# Reading a nanobody's interface with ParE

The surface this nanobody covers on plasmid stabilization system protein ParE, from Pseudomonadota, spans strands and helices, with aromatic and aliphatic side chains set among charged ones. All the structures and binding effects described here come from computational prediction, not from laboratory measurement.

Target sequence: MKVRYSPEAIADLRRVVDFVEAENPFAARRIALDLQEGVDRLKRFPKIGLPVLKAPDPELIRDLYIGRYTARYLIADETIYILRIWHNKENEKNF

Starting nanobody: EVQLVESGGGVVQPGGSLRLSCAASGFTDNDNAMYWYRQAAGIERELIASIFEERYKTYVDSVKGRFTISRDNSENTMYLQMNSLRAEDTGLYYCAKGLDITWDLERGGTIVLDVWGQGTLVTVSS

The two are predicted to dock like this:
């Protein structure tokens, strides 16, 4: 399967990385790499994230925990869509 | 050649409704994700709604509960139903779709939105 980011997820990724970069640029780079590696695992293992029970399609909309971050994604026929990314101390992103 | 054509814009009073359409043509693949953006004067385009294979829909907070994105598989057309319109909803409304977007680790997961419509003007005034 292939992975695609929504425009919202790209903005989220920049936001979470920029927040850390203000205090520690080396940590920010590590976080960006860890997020990319974690998301990349979905290509082979699309169902490793936990179902989002309040989502319209809980079996297809899942949360992958990567360190202190969560990536919410949608499993489609041939594509994994990364919908949102946030730090676990942030409020959960709504649908 | 791939094309997106918006229609349905117009002048409406506050509290009124409009339905925008985005007709897609020239695509040889099943559609995956499509988007509505709007642009007020002097402001960059703002993503306002997304639809992913009719399964997942997102909205910016300012339009939640008032706008509904949908898709007609039989006509390859995306819609935006706009209810309870406000003056701040005034602007050009665009649809967009990415073509053959591929992500890999070296590219950092970037989506490229390659196809845009010409825009349809929505004016909300009393």
């Amino acid at each position: 399967m292939k992975v695609r980011y929504s425009p919202e997820a790209i903005a989220d990724l920049r936001r979470v990385v920029d927040f850390v970069e203000a205090e520690n640029p080396f940590a920010a780079r590590r976080i960006a790499l860890d997020l990319q590696e974690g998301v990349d695992r979905l290509k082979r293992f699309p169902k490793i994230g936990l179902p989002v029970l309040k989502a319209p399609d809980p079996e297809l909309i899942r949360d992958l925990y990567i360190g202190r971050y969560t990536a919410r994604y949608l499993i489609a026929d041939e594509t994994i869509y990364i919908l949102r990314i946030w730090h676990n101390k942030e409020n959960e992103k709504n649908f | 050649e791939v094309q997106l054509v918006e229609s349905g814009g117009g002048v409406v009073q506050p509290g009124g409704s409009l339905r925008l359409s985005c007709a897609a043509s020239g695509f040889t693949d099943n559609d995956n994700a499509m988007y509505w953006y709007r642009q007020a004067a002097g402001i960059e385009r703002e993503l306002i709604a997304s639809i992913f294979e009719e399964r997942y829909k997102t909205y910016v907070d300012s339009v939640k509960g008032r706008f509904t994105i949908s898709r007609d598989n039989s006509e390859n057309t995306m819609y935006l139903q706009m209810n309870s319109l406000r003056a701040e909803d005034t602007g050009l409304y665009y649809c967009a779709k990415g073509l053959d977007i591929t992500w890999d680790l070296e590219r950092g997961g970037t989506i490229v939105l390659d196809v845009w419509g010409q825009g349809t003007l929505v004016t909300v005034s009393s």

Numbering runs sequentially along each chain and follows no antibody scheme. Each mutant is built on, and compared with, the best design so far, called the reference.

## G98I

Binder Gly98, in CDR3, only grazes target Arg4. Does G98I reduce binding?

No, predicted binding increases greatly, and this mutant becomes the reference. Ile98 rests against target Pro7 and Ile10, while the backbones of binder Leu99 and Thr110 gain hydrogen bonds to target Arg4 and Arg14. Isoleucine probably fills a hydrophobic gap and steadies a loop that glycine leaves flexible.

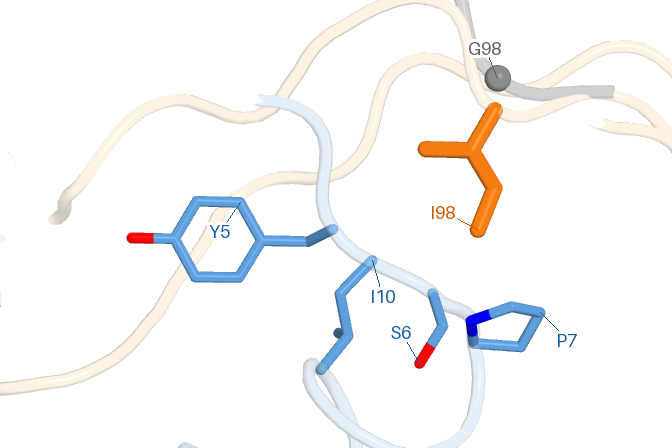
G98I near target Pro7 and Ile10, with the old binder laid onto the new pose, the old side chain gray, the new one orange and target residues blue. In every panel, a dashed line is a polar contact in that particular model; a bond that most other predictions lack is treated as absent in the text.

## W103N

Binder Trp103, in CDR3, lies against target Tyr5, Leu13, Ala32, Leu35 and Gln36. Is W103N likely to hurt the interaction?

Yes, it is predicted to hurt badly, so the reference stays. The mutant cannot be placed reliably on the target. A small polar amide presumably cannot cover this largely hydrophobic patch as the indole does.

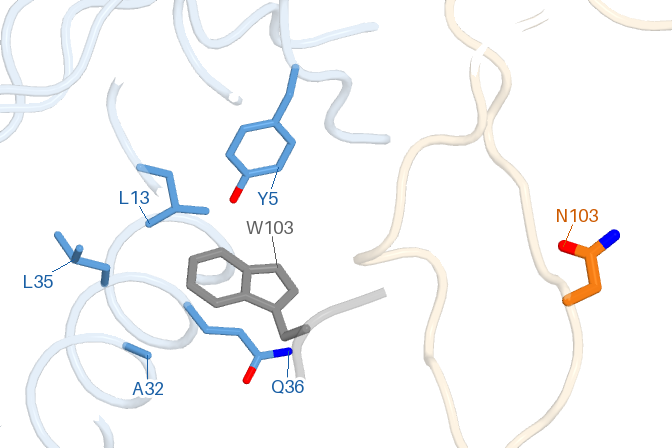
W103N laid onto the earlier design's pose, with target Tyr5, Leu13, Ala32, Leu35 and Gln36.

## Y35M

Binder Tyr35, in CDR1, sits against target Pro7. Judge Y35M: does binding drop?

Yes, modelled binding drops steeply, and tyrosine stays. No trustworthy binding arrangement emerges. Aromatic rings stack well on proline, and flexible methionine likely lacks the flat face needed.

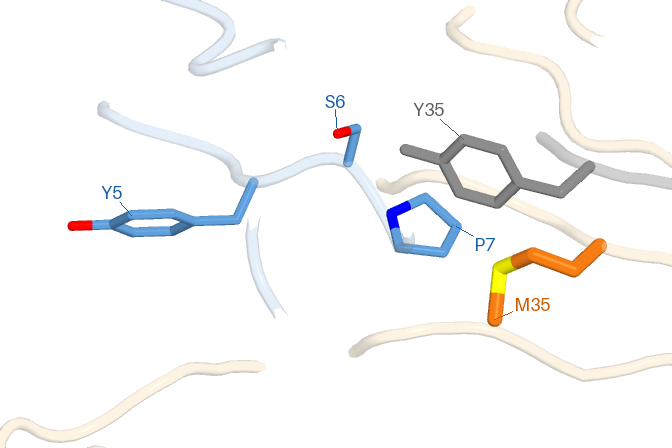
Y35M beside target Tyr5, Ser6 and Pro7.

## I101T/G109R

In the binder's CDR3, Ile101 touches target Tyr5 and Ile10, while Gly109 has no lasting contact. Would passing over I101T/G109R mean missing a better binder?

Yes, it is predicted to bind better, and both replacements enter the reference. Thr101 keeps the Tyr5 contact, and Arg109 forms a salt bridge with target Asp18, although it also nears the like charge of target Arg14. Binder Trp103 gains a hydrogen bond to target Tyr5. These polar contacts may help, but neither replacement can be credited alone.

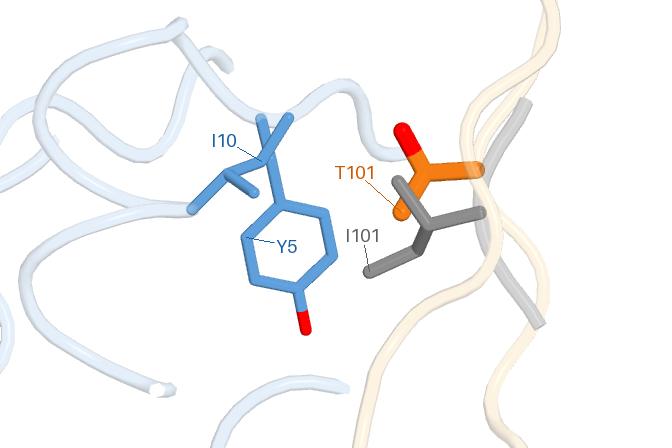
I101T beside target Tyr5 and Ile10.

## Y56W/R107K

Binder Tyr56, in CDR2, meets target Pro56, Ile61, Leu74 and Leu83; binder Arg107, in CDR3, has no regular partner. What happens to affinity with Y56W/R107K?

Predicted affinity falls, and the pair is left behind. Trp56 retains only Ile61 and Leu74, and Lys107 remains unengaged. A poor fit of the larger ring is plausible, though the replacements are not separated.

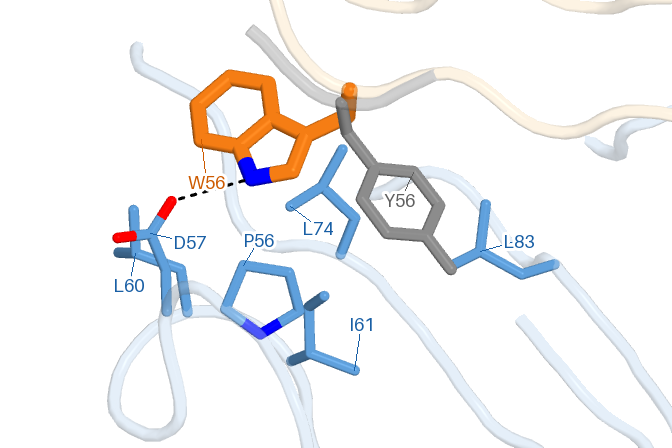
Y56W among target Pro56, Ile61, Leu74 and Leu83.

## F52I/E53T

In the binder's CDR2, Phe52 contacts target Ser6, Leu74, Tyr81 and Leu83. Its neighbour Glu53 touches target Ala76 and Tyr81, hydrogen-bonding to the latter. Does F52I/E53T hurt binding?

No, computed binding is essentially unchanged, and the reference stands. Ile52 loses Ser6 and Leu83, Thr53 hardly reaches the target, and binder Arg55 gains a salt bridge to target Asp57. Losses and gains may cancel.

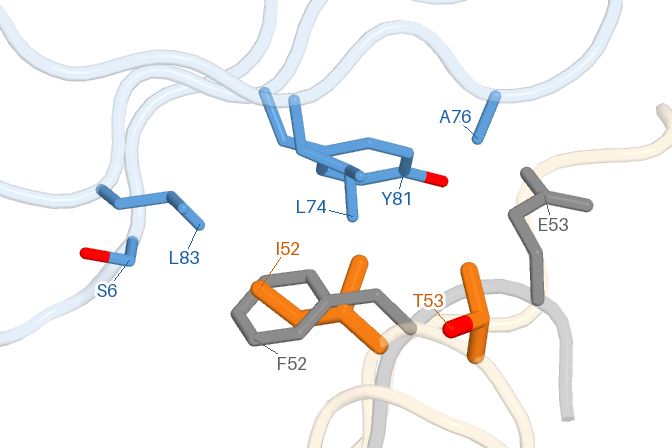
F52I/E53T with target Ser6, Leu74, Ala76, Tyr81 and Leu83.

## D100E

Binder Asp100, in CDR3, just brushes target Arg4. Does D100E reduce binding?

No, predicted binding holds, and the reference is unchanged. The longer acid finds no stable partner, suggesting that a nearby positive charge does not guarantee a salt bridge.

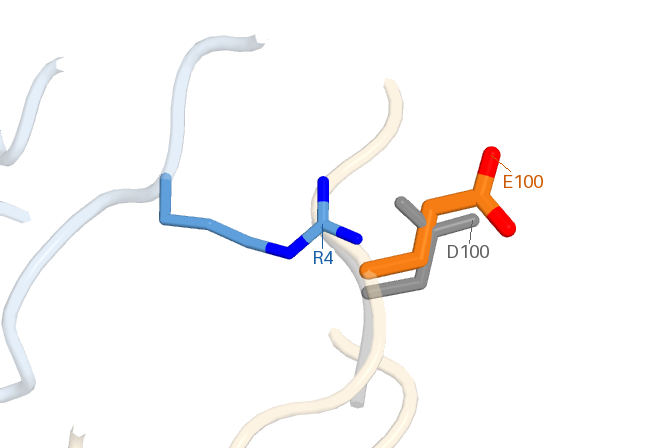
D100E near target Arg4.

## A33M

Binder Ala33, in CDR1, rests on target Tyr81. Should we expect A33M to harm the interaction?

Yes, the modelled interaction weakens, so alanine stays. Met33 reaches target Tyr5 as well as Tyr81, but binder Tyr37 loses target Pro7, and binder Leu105 loses target Ala32. The extra bulk may shift the binder at the expense of packing elsewhere.

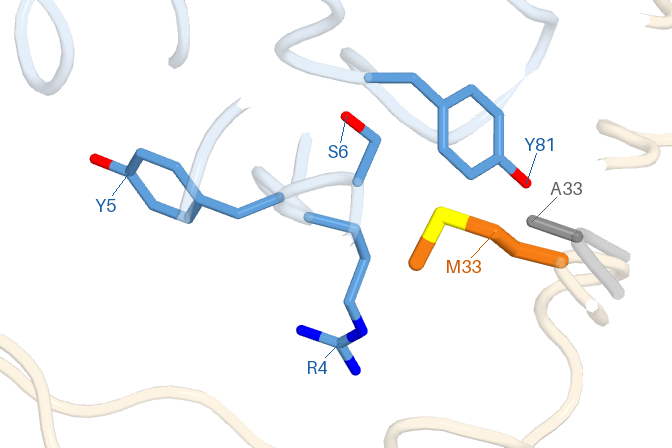
A33M beside target Tyr5 and Tyr81.

## E53T

Binder Glu53 still touches target Ala76 and hydrogen-bonds to target Tyr81. Consider E53T alone: does binding drop?

No, predicted binding climbs, and E53T joins the reference. Thr53 only skims target Leu74 and Ala76, but binder Asp31 now packs against target Tyr81, the backbone of binder Ala33 hydrogen-bonds to it, and binder Arg55 pairs with target Asp57. A shorter side chain may let CDR1 settle around that tyrosine. The comparison also implies that F52I cancels this benefit in the earlier pair.

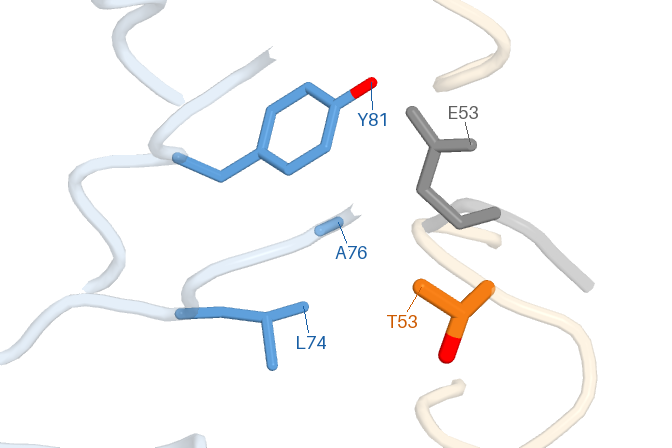
E53T near target Leu74, Ala76 and Tyr81.

## A33L/F52I

Binder Ala33 and Phe52 both meet target Tyr81, with Phe52 also covering target Ser6, Leu74 and Leu83. Would skipping A33L/F52I cost us a better binder?

No, predicted binding declines sharply, and neither replacement is kept. Leu33 adds contacts with target Ser6 and Pro7, but Ile52 gives up Ser6 and Leu83, and binder Asp31 no longer packs against Tyr81. Crowding at one position probably compounds lost coverage at the other.

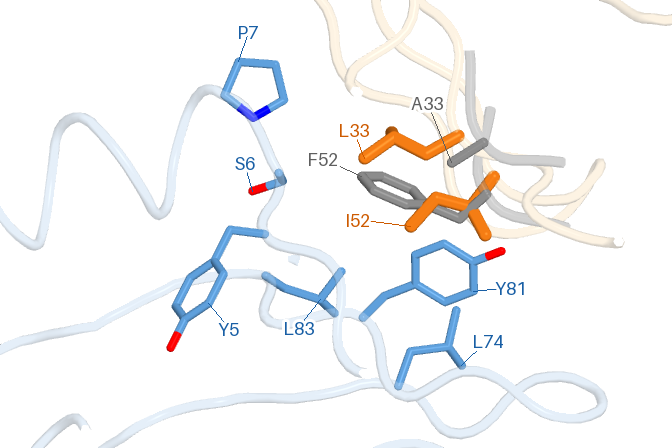
A33L/F52I with target Ser6, Pro7, Leu74, Tyr81 and Leu83.

## D100S

Binder Asp100 still makes only glancing contact with target Arg4. What happens to affinity when D100S removes its charge?

Computed affinity holds steady, and the reference remains. Ser100 has no persistent contact, while binder Asn30 gains a hydrogen bond to target Glu78. The charge appears dispensable.

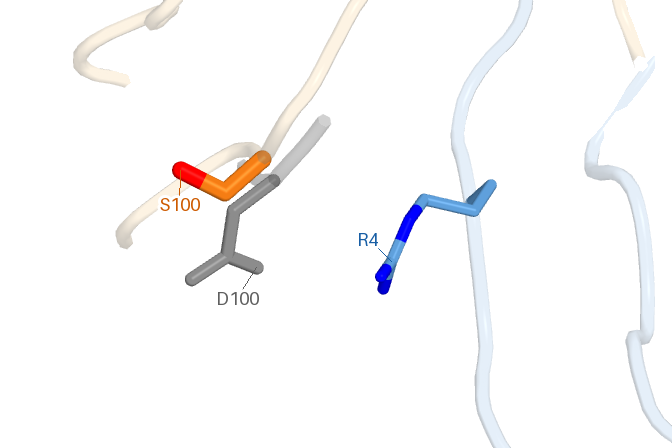
D100S near target Arg4.

## A33I/T110F

Binder Ala33 touches and hydrogen-bonds to target Tyr81; binder Thr110, in CDR3, scarcely meets target Ile10 and Leu13. Does A33I/T110F hurt binding?

Yes, predicted binding suffers, and the pair is set aside. Phe110 nestles against target Tyr5, Ile10 and Leu13, but binder positions 32 and 33 lose their backbone hydrogen bonds to Tyr81. Bulk at 33 is again a suspect, leaving the effect of T110F unresolved.

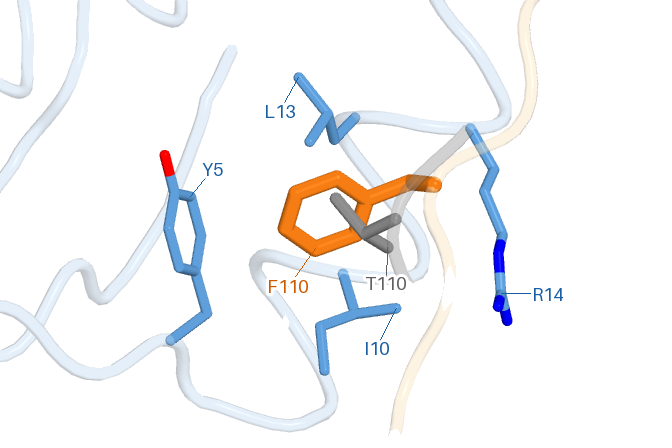
T110F beside target Tyr5, Ile10, Leu13 and Arg14.

## W103V

Binder Trp103 hydrogen-bonds to target Tyr5 and covers it along with Leu13, Ala32, Leu35 and Gln36. Does W103V reduce binding?

Yes, modelled binding is reduced, so tryptophan stays. Val103 keeps only the Tyr5 packing and makes a backbone hydrogen bond to Gln36. Taken with the asparagine mutant, this suggests that the patch needs size as well as hydrophobicity.

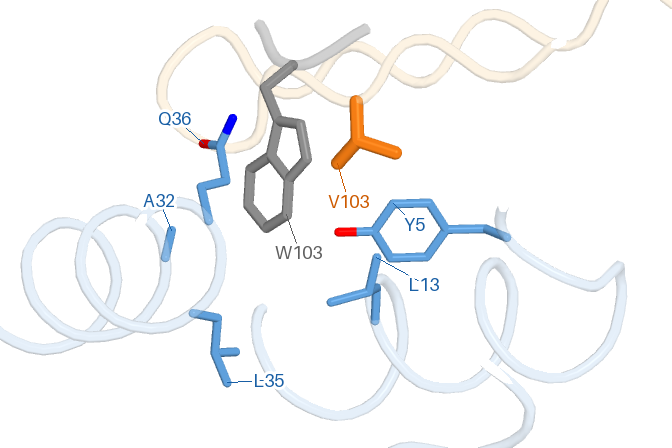
W103V with target Tyr5, Leu13, Ala32, Leu35 and Gln36.

## L99F/R109P

In CDR3, the backbone of binder Leu99 hydrogen-bonds to target Arg4, and binder Arg109 now forms salt bridges with target Asp18 and Glu21. Is L99F/R109P likely to weaken the interaction?

Yes, it is expected to weaken, and the reference stands. Phe99 preserves the backbone bond, Pro109 trades the salt bridges for packing against target Tyr5, Ile10 and Leu13, and binder Val112 loses Ile10. Proline may reshape the loop, but either replacement could be responsible.

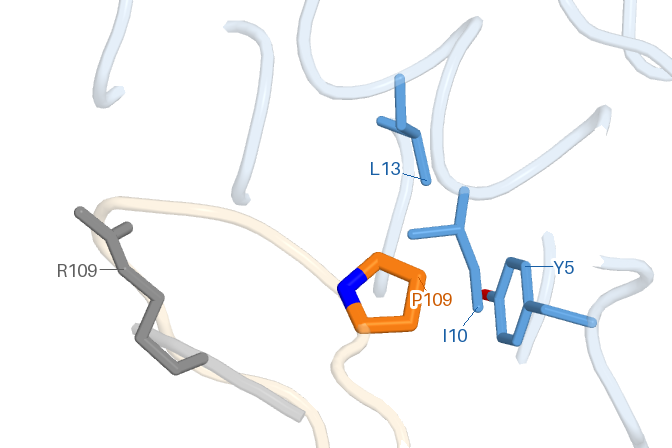
R109P near target Tyr5, Ile10 and Leu13, with the old binder laid onto the new pose.

## T101V

Binder Thr101 leans on target Tyr5. Weigh up T101V: does binding drop?

No, predicted binding stays level, and threonine is retained. Val101 adds contact with target Ile10, while binder Ala33 and Leu99 lose backbone hydrogen bonds to the target. These similarly shaped side chains seem interchangeable here.

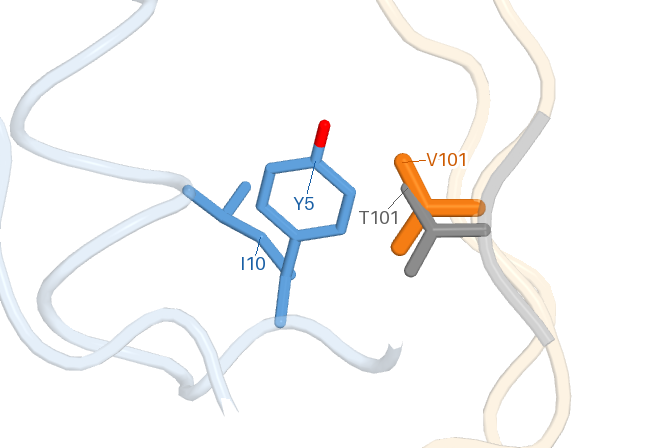
T101V beside target Tyr5 and Ile10.

## T58S

Binder Thr58, in CDR2, lightly touches target Glu8. Would leaving out T58S mean overlooking a better binder?

No, it is predicted to bind about the same and is not carried forward. Ser58 is just as marginal a contact, so threonine's methyl group probably contributes little.

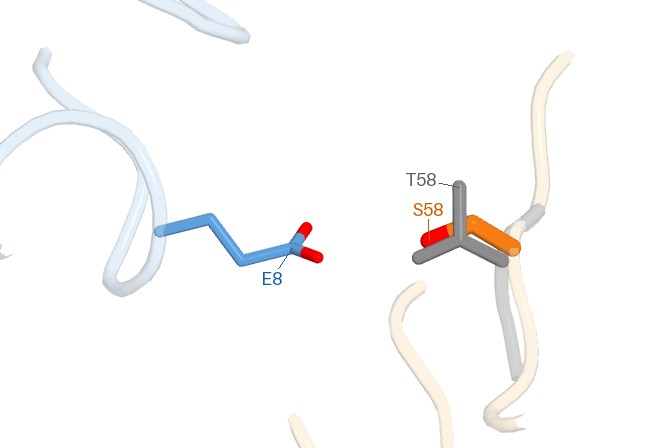
T58S near target Glu8.

## F52M

Binder Phe52 spans target Ser6, Leu74, Tyr81 and Leu83. Where does affinity go with F52M?

Modelled affinity falls, and phenylalanine stays. Met52 keeps only Tyr81 and Leu83, and binder Asn32 and Ala33 lose their backbone bonds to Tyr81. Like isoleucine, methionine apparently cannot match the ring's breadth.

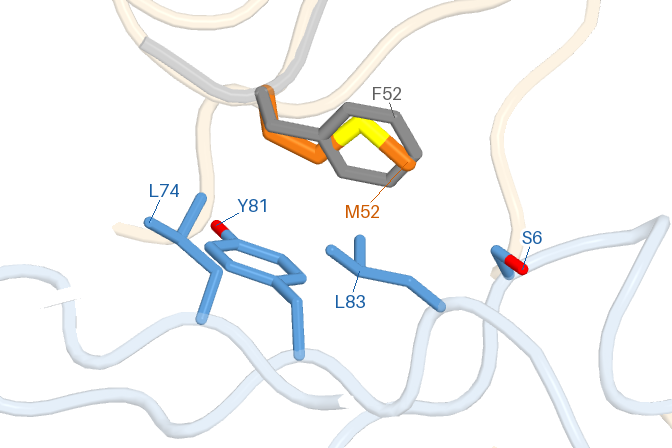
F52M among target Ser6, Leu74, Tyr81 and Leu83.

## R109H

Binder Arg109 pairs with target Asp18 and Glu21. Does R109H hurt binding?

No, predicted binding is essentially unchanged, and the reference remains. His109 makes no consistent contact, so the contacts do not explain the result. The salt bridges may be worth little, as is common where water competes for the charges.

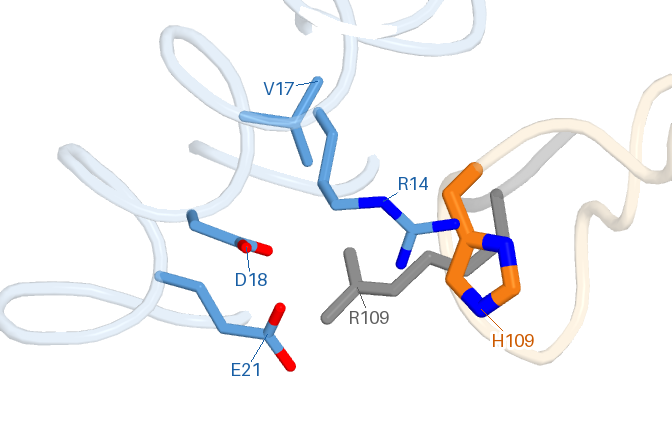
R109H near target Arg14, Val17, Asp18 and Glu21.

## N30T

Binder Asn30, in CDR1, grazes target Lys2 and Glu78. Does N30T reduce binding?

No, computed binding holds, and asparagine is retained. Thr30 merely brushes Lys2, consistent with a tolerant position at the rim.

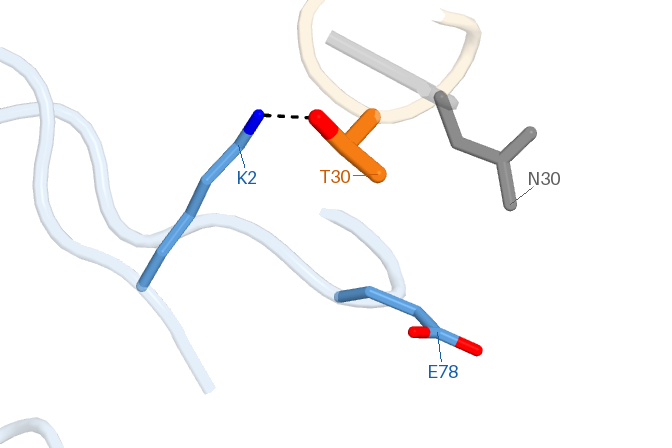
N30T near target Lys2 and Glu78.

## E53T/G98I/I101T/G109R

The best design of the series carries these four replacements. It is predicted to bind far better than the starting nanobody, and its interface is modelled with confidence.

Final sequence: EVQLVESGGGVVQPGGSLRLSCAASGFTDNDNAMYWYRQAAGIERELIASIFTERYKTYVDSVKGRFTISRDNSENTMYLQMNSLRAEDTGLYYCAKILDTTWDLERGRTIVLDVWGQGTLVTVSS

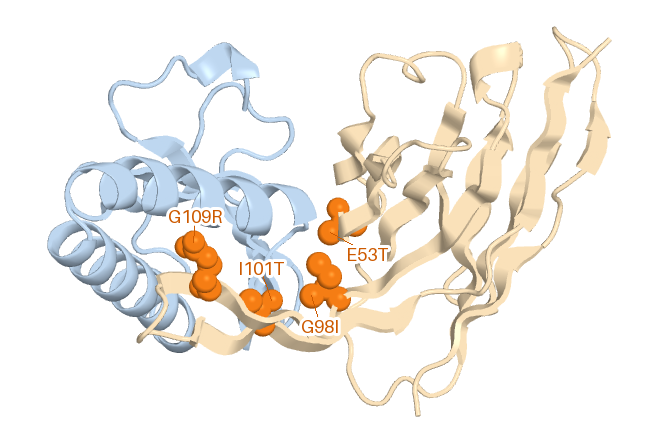
The whole final complex, with the target pale blue, the binder pale orange and the side chains that differ from the start as orange spheres.

So what does ParE want from a binder? The predictions favor aromatic anchors fitted to their patches: binder Tyr35 on target Pro7, binder Phe52 across target Leu74, Tyr81 and Leu83, and binder Trp103 against target Tyr5 and the neighbouring helical residues. They strongly favor a hydrophobic isoleucine over glycine at binder position 98, and probably tyrosine over tryptophan at 56.

Around target Tyr81, they favor small binder side chains, alanine at 33 and threonine at 53, which seem to leave room for CDR1 backbone hydrogen bonds. Binder position 101 accepts threonine or valine, and positions 30, 58 and 100 tolerate the polar replacements tried, as 109 tolerates histidine.

The predictions argue against enlarging binder position 33, removing the aromatic rings at 35, 52 or 103, and combining L99F with R109P. They also caution against judging a side chain by its own contacts, since one that touches more of the target can still unsettle the rest of the interface.